# Redesigning a nanobody against CPL3

Our target is RNA polymerase II C-terminal domain phosphatase-like 3, or CPL3, from Arabidopsis thaliana.

Here is the target sequence: FASQKLSLVLDIDHTLLNSAKFNEVESRHEEILRKKEEQDREKPYRHLFRFLHMGMWTKLRPGIWNFLEKASKLYELHLYTMGNKLYATEMAKLLDPKGVLFNGRVISKGDDGDPLDGDERVPKSKDLEGVMGMESSVVIIDDSVRVWPQHKMNLIAVERYLYFPCSRRQFGLLGPSLLEL

And here is the starting nanobody, numbered straight along the chain: EVQLVESGGGLVQPGGSLRLSCAASGFTFSDYWMAWYRQAPGKGRELVAGIYSGGSTVYADSVKGRFTISRDNAKNTLYLQMNSLRPEDTAVYYCARVESSYGEGWTDYWGQGTLVTVSS

Here is the predicted structure of the unmutated complex.
Amino acid sequence: FASQKLSLVLDIDHTLLNSAKFNEVESRHEEILRKKEEQDREKPYRHLFRFLHMGMWTKLRPGIWNFLEKASKLYELHLYTMGNKLYATEMAKLLDPKGVLFNGRVISKGDDGDPLDGDERVPKSKDLEGVMGMESSVVIIDDSVRVWPQHKMNLIAVERYLYFPCSRRQFGLLGPSLLEL
Amino acid sequence: EVQLVESGGGLVQPGGSLRLSCAASGFTFSDYWMAWYRQAPGKGRELVAGIYSGGSTVYADSVKGRFTISRDNAKNTLYLQMNSLRPEDTAVYYCARVESSYGEGWTDYWGQGTLVTVSS
Repeated sequence: FASQKLSLVLDIDHTLLNSAKFNEVESRHEEILRKKEEQDREKPYRHLFRFLHMGMWTKLRPGIWNFLEKASKLYELHLYTMGNKLYATEMAKLLDPKGVLFNGRVISKGDDGDPLDGDERVPKSKDLEGVMGMESSVVIIDDSVRVWPQHKMNLIAVERYLYFPCSRRQFGLLGPSLLEL
Repeated sequence: EVQLVESGGGLVQPGGSLRLSCAASGFTFSDYWMAWYRQAPGKGRELVAGIYSGGSTVYADSVKGRFTISRDNAKNTLYLQMNSLRPEDTAVYYCARVESSYGEGWTDYWGQGTLVTVSS
């Protein structure tokens, strides 16, 4: 008797990973990152990436690989980002190198806008449009409550993952970032 | 002030070729990801091709093997070479700049668009 899986909607940035553009990283921190990245390459599951083609560093949240494996057995996984499709495609490849987790269930909002009508900014928000299944059967994991003006009963808010100093500054936070510890 | 000015659109027969250009100014072109989007009448806007600051490229499945995105950082120009054109490629094509600060990529500037019509 097969049962239907619930849907799990995953935010990317500050939820599963943290990224920083090369020019957002100070020289002293880049030296540390390069050494850490070399050491990370020796591990069976990588968590730190230097993406020359995108011009950025990406650090995956600890435990992410085990989480995705287990979650995929219980849920239909969706990625949902306020980034554009170009960014979303690369992060989906990073998180699902074998292409077996998300199966095209990737939603990006960073391409929204109508260049023909003169872009009046609609407040950026997420909703469950485009997520298959009953709304009551969807679980959302996101670091930002504000981007979900609806669906708060479905939302599990998580602590932001802030590895890079620039990311802490973006959110106005004092003290060292995880890279600095 | 950021400016993106597309050119090279026009009418072309099925199977034909066309090269779009986008002249960029007002920013350090080589630091940004760039993309081509298109919007057919009555349809939503879709990503056609993207090119990262480091030069790697991404294509929509519908254009793979037919279209080539490229950039010339010395001339601040983005290109789209379109080959084996089909009527389904008829759309307004937009040059776009992609901001990647703080780890997200989002499109923050659009050109005016250039019309490509593919019909016999």

Every structure here, and every verdict on whether a mutation strengthens binding, weakens it or leaves it alone, comes from computation rather than measurement.

## Round 1: S56D and V58Y

Let's begin in the nanobody's CDR2 with S56D and V58Y. Together they are predicted to stabilize the complex by a wide margin.

At position 56, aspartate rests against the target's H53, just as serine does. The visible difference is at 58, where valine meets the target's L86 and tyrosine spreads across K85, L86 and T89. Over in CDR3, the nanobody's E104 also picks up the target's Y87. A broad ring covering more of this helix is a plausible explanation, but the mutations arrive together, so we can't divide the credit. Both go into the running best.

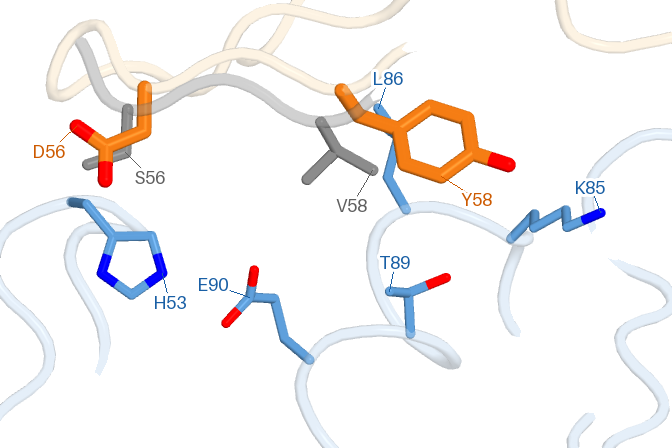
V58Y and S56D, with old side chains in gray, new ones in orange, and the target's H53, K85, L86, T89 and E90 in blue. Only one of the repeated predictions is pictured each time, with dashes for its possible hydrogen bonds; a bond that most other predictions lack is treated as absent in the text.

## Round 2: W106Y

Now we move to CDR3 for W106Y, and computed binding goes down.

The tryptophan only grazes the target's N84 and G110, while tyrosine lies against the target's E120. Backbone hydrogen bonds appear from the nanobody's D108 to that E120 and from its S53 to the target's H53, and its E104 loses contact with the target's D13. Notice that new hydrogen bonds don't guarantee a better prediction. The loop may be settling less favorably, though the contacts don't show why. We keep the tryptophan.

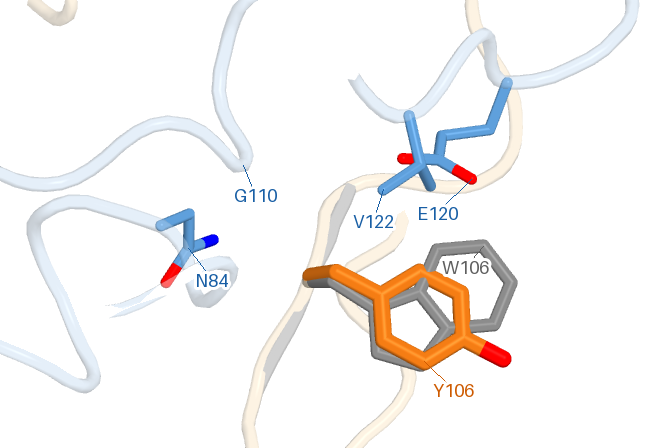
W106Y beside the target's N84, G110, E120 and V122.

## Round 3: D56S and W106F

Next, D56S restores the original serine and W106F brings in phenylalanine. This design ranks far lower than the running best.

In the running best, D56 sits against the target's H53 and W106 skims its N84 and G110. With these mutations, the nanobody can't be placed on CPL3 with any confidence, so we have no trustworthy contacts to compare. Either mutation could be responsible, or both, and neither is kept.

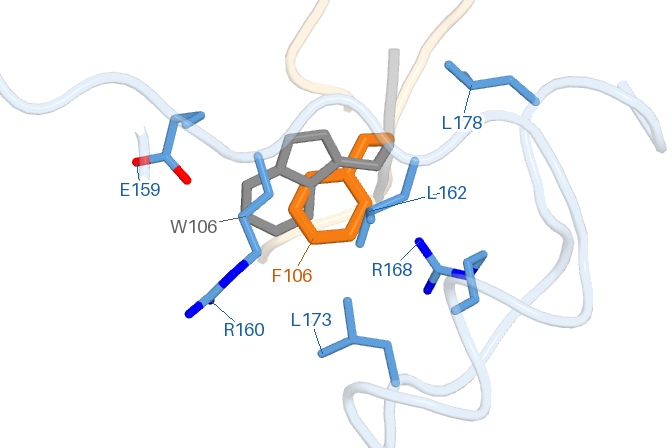
W106F, with the old binder laid onto the new pose, and the target's E159, R160, L162, R168, L173 and L178.

## Round 4: M34L, G44K and W106Y

Here W106Y is joined by M34L in CDR1 and G44K in the framework. The combination is predicted to be neutral.

Leucine, like methionine, hardly reaches the target's L86. Glycine 44 has no steady partner, and lysine just brushes the target's D112. Y106 trades the tryptophan's faint contacts for packing and a hydrogen bond at the target's E120. Next door, the nanobody's T107 bonds to that E120 and loses its backbone bond to the target's G110. Gains and losses may be cancelling, and the running best stays put.

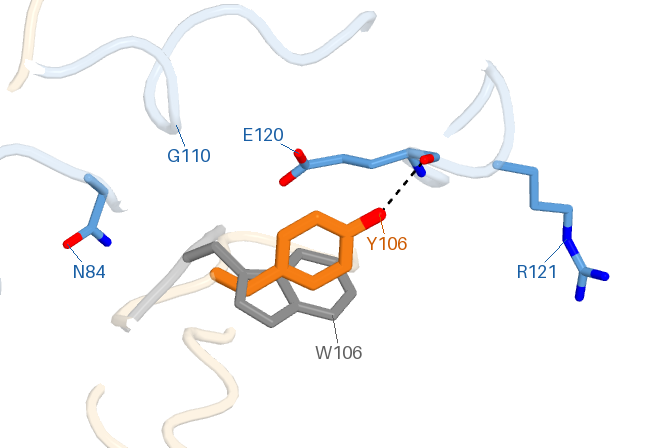
W106Y with the target's N84, G110, E120 and R121.

## Round 5: Y102F and W106Y

What about pairing W106Y with Y102F, also in CDR3? Computed binding stays about level.

Phenylalanine 102 keeps the tyrosine's contact with the target's Q170, although the backbone hydrogen bond to the target's E24 disappears. Y106 now leans on the target's V122, and the nanobody's D108 gains a backbone bond to the target's R121. Meanwhile, the nanobody's W33 and S100 let go of the target's M56, and its E104 leaves the target's D13. None of this clearly explains why the pair fares better than W106Y alone. Neither mutation is carried forward.

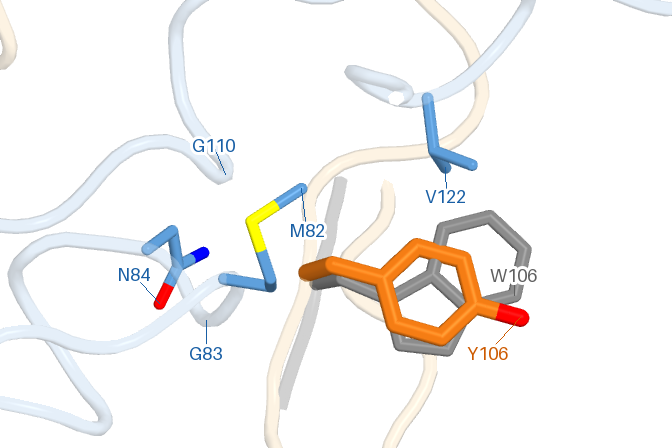
W106Y among the target's M82, G83, N84, G110 and V122.

## Round 6: Y58W and W106Y

This time W106Y comes with Y58W in CDR2, and the nanobody is predicted to bind more tightly.

Tryptophan 58 covers the same target residues as tyrosine: K85, L86 and T89. Y106 makes only glancing contact with the target's M82, N84 and G110, much like the tryptophan it replaces. The nanobody's D31 also gains a hydrogen bond to the target's N23.

Think back to round 2, where W106Y alone ranks lower on this very background. The only difference is Y58W, so we can credit it, at least in the company of Y106. The larger ring presumably fits the same stretch of helix more fully. Both mutations enter the running best.

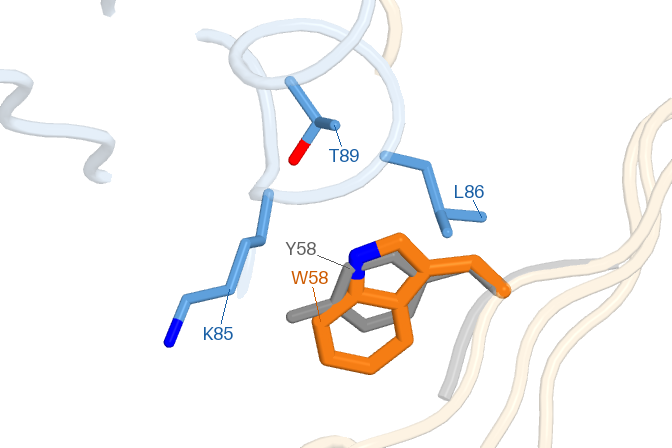
Y58W against the target's K85, L86 and T89.

## Round 7: S100T

Back in CDR3, S100T adds a single methyl group. The design ranks about the same.

Serine is at the edge of contact with the target's K21 and M56, whereas threonine settles onto M56, in a strand. The nanobody's E104 also gains hydrogen bonds to the target's T81 and the backbone of its M82 and G83. A methyl against methionine is sensible chemistry, yet these additions bring no clear predicted gain, so serine stays.

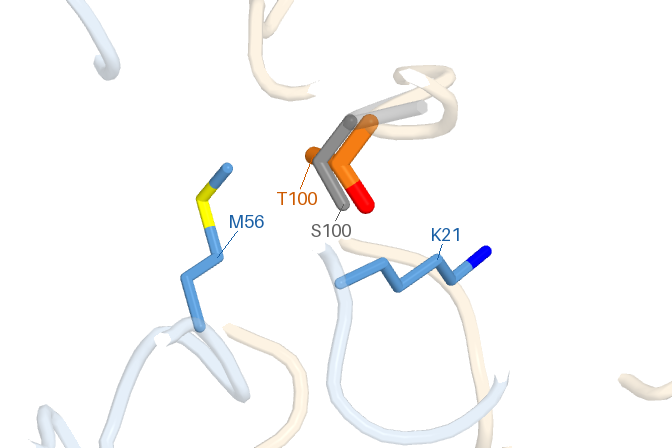
S100T next to the target's K21 and M56.

## Round 8: S101N

One residue along, we have S101N, which is predicted to be deleterious.

Serine lightly touches the target's K21 and E24, and the longer asparagine presses against both. Elsewhere, the nanobody's V98 meets the target's N84, and its Y106 reaches the target's G83 and the backbone of R121. Why should added contact cost anything? Perhaps asparagine crowds charged groups that prefer water, without offering a hydrogen bond in return, but that is only an inference. The running best keeps S101.

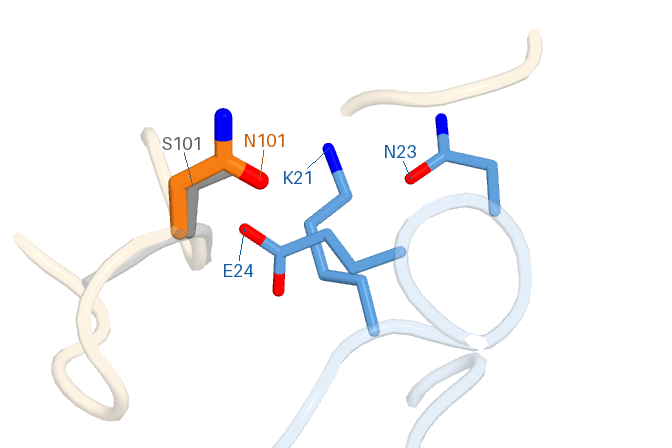
S101N with the target's K21, N23 and E24.

## Round 9: M34L, A60D and S100T

Now take M34L and S100T together with the framework mutation A60D. Computed binding goes up slightly.

Position 34 remains in marginal contact with the target's L86, and threonine 100 again makes firmer contact with the target's M56 than serine does. Alanine 60 has no steady partner, while aspartate comes just within reach of the target's K85, where opposite charges might offer a weak attraction. Since S100T alone is predicted to be neutral, it's tempting to credit A60D, but no variant isolates it. All three join the running best.

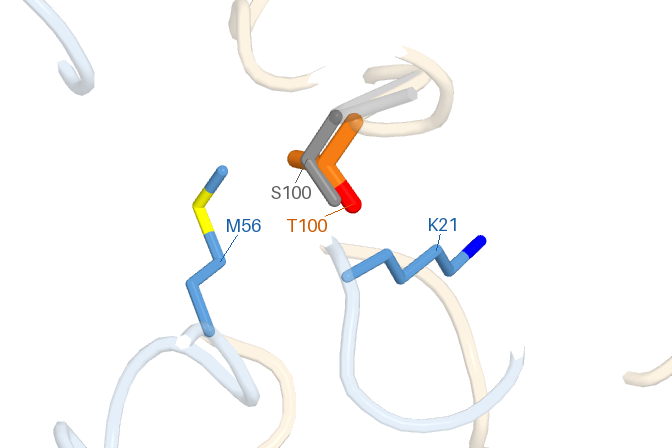
S100T alongside the target's K21 and M56.

## Round 10: G44K and Y102F

We combine G44K in the framework with Y102F in CDR3, and the predicted stability of the complex hardly changes.

Unlike glycine, lysine 44 forms a salt bridge with the target's D112. Phenylalanine preserves position 102's contacts with the target's E24 and Q170. The nanobody's R45 and W110 gain hydrogen bonds to the target's backbone, while its T107 loses the one to the target's G110. A salt bridge often earns little when it must compete with water, which may be the case here. We leave both mutations behind.

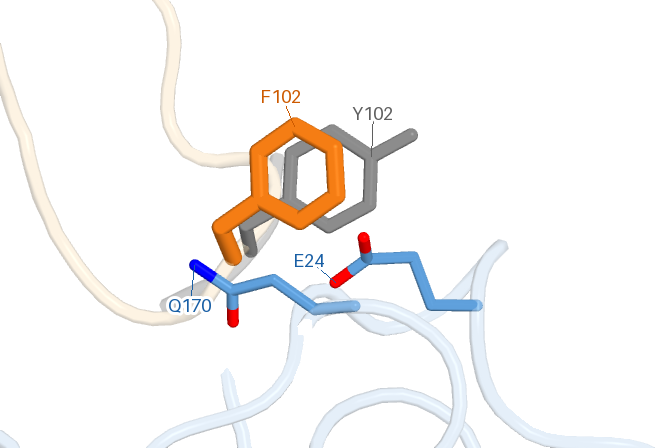
Y102F with the target's E24 and Q170.

## Round 11: Y102F

Let's look at Y102F by itself. It is predicted to be neutral.

Either ring lies against the target's Q170, and the hydrogen bond to the target's E24 survives, since it comes from the nanobody's backbone. That suggests the tyrosine hydroxyl contributes little. Further away, the nanobody's S53 gains bonds to the target's H53, while its R45, Y52 and T107 give up some contact. Tyrosine remains in the running best.

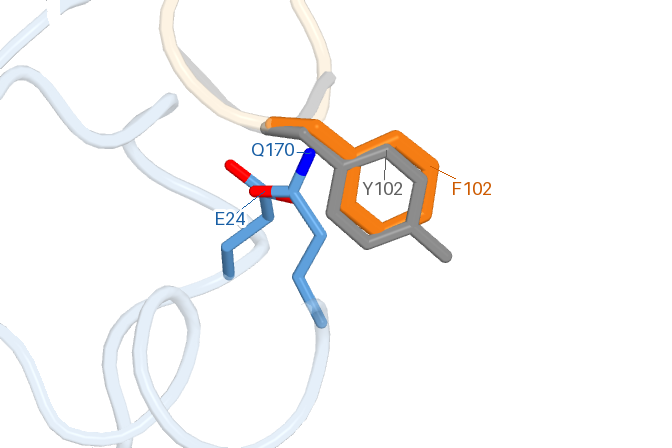
Y102F near the target's E24 and Q170.

## Round 12: G44K

And G44K by itself? It ranks level with the running best.

Neither glycine nor lysine holds a steady contact here, so the salt bridge from round 10 looks unreliable. The nanobody's R45 gains a hydrogen bond to the backbone of the target's D111, and its T107 again loses the bond to the target's G110. We stay with glycine.

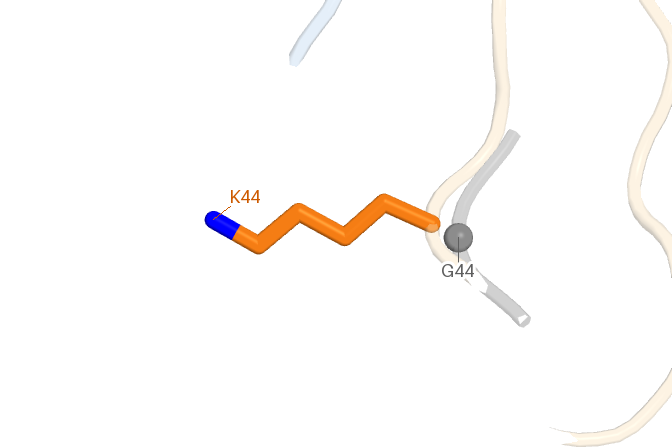
G44K, with no target residue close enough to be drawn.

## Round 13: T100Y

With T100Y we put a much larger side chain into CDR3. Computed binding is essentially unchanged.

Threonine contacts the target's M56, and tyrosine extends across its K21, G55 and M56. The nanobody's Y102 adds contact with the target's E24 and C166, but its G103 loses a backbone hydrogen bond to the target's Y87. There seems to be room for a ring, perhaps at a price to the neighboring loop. Threonine stays.

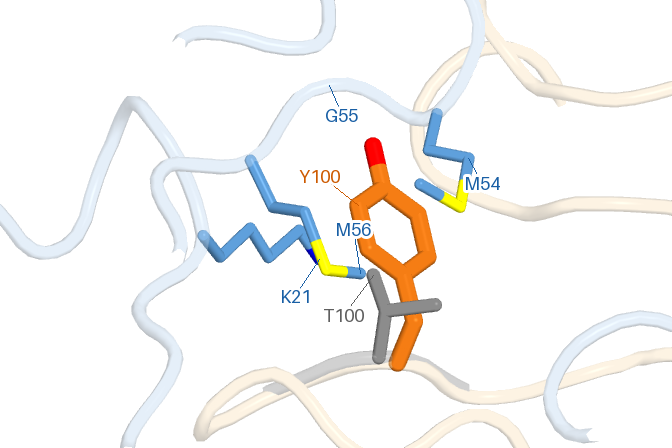
T100Y beside the target's K21, M54, G55 and M56.

## Round 14: R19T, P87A and Y102F

Here the framework mutations R19T and P87A accompany Y102F. The nanobody is predicted to bind about as tightly as before.

Its positions 19 and 87 have no lasting contact with CPL3 in either form, and F102 keeps the familiar contacts with the target's E24 and Q170. The nanobody's S53 gains a backbone bond to the target's H53, and its R45 loses a bond to the target's G113. So little changes at the interface that a level result makes sense, and none of these mutations is kept.

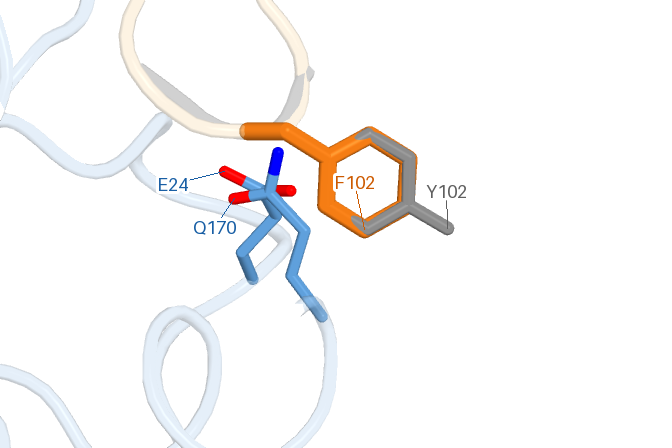
Y102F shown with the target's E24 and Q170.

## What CPL3 wants from a binder

The best design overall comes from round 9. It carries M34L, S56D, V58W, A60D, S100T and W106Y, ranks far higher than the start, and has a confidently predicted interface.

Here is its sequence: EVQLVESGGGLVQPGGSLRLSCAASGFTFSDYWLAWYRQAPGKGRELVAGIYSGGDTWYDDSVKGRFTISRDNAKNTLYLQMNSLRPEDTAVYYCARVETSYGEGYTDYWGQGTLVTVSS

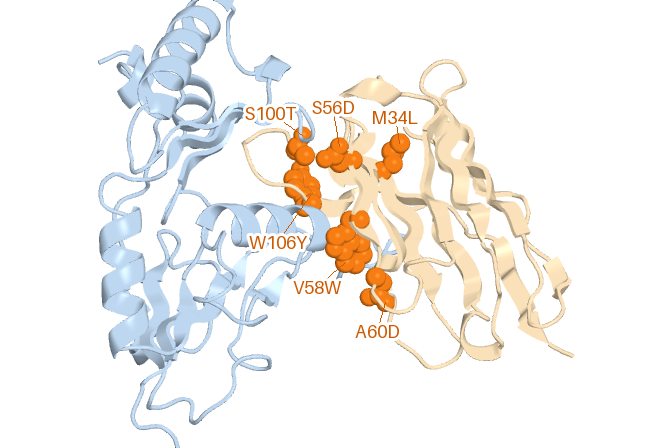
The whole final complex, with the target in pale blue, the nanobody in pale orange, and the side chains that differ from the start as orange spheres.

So what do the predictions favor? The clearest lesson is a large aromatic at nanobody position 58, against the target's helix at K85 and L86, with tryptophan the best of those tried. The nanobody's W33 and Y52 add aromatic contact around the target's M54 and L86. Aspartates at 56 and 60 belong to favored combinations, though their individual contributions are unresolved.

Polar contacts complete the modelled interface. The nanobody's E99 pairs with the target's K21, its Y37 bonds to the target's D111, and its G103, G105 and T107 hydrogen-bond around the target's Y87, N84 and G110. Like W33 and Y52, these are never mutated, so we infer their importance from structure alone.

The predictions tolerate serine, threonine or tyrosine at nanobody position 100, and tyrosine or phenylalanine at 102, while lysine at 44 offers no gain. They favor serine over asparagine at 101, disfavor W106Y on its own, and most strongly disfavor combining phenylalanine at 106 with the loss of the aspartate at 56.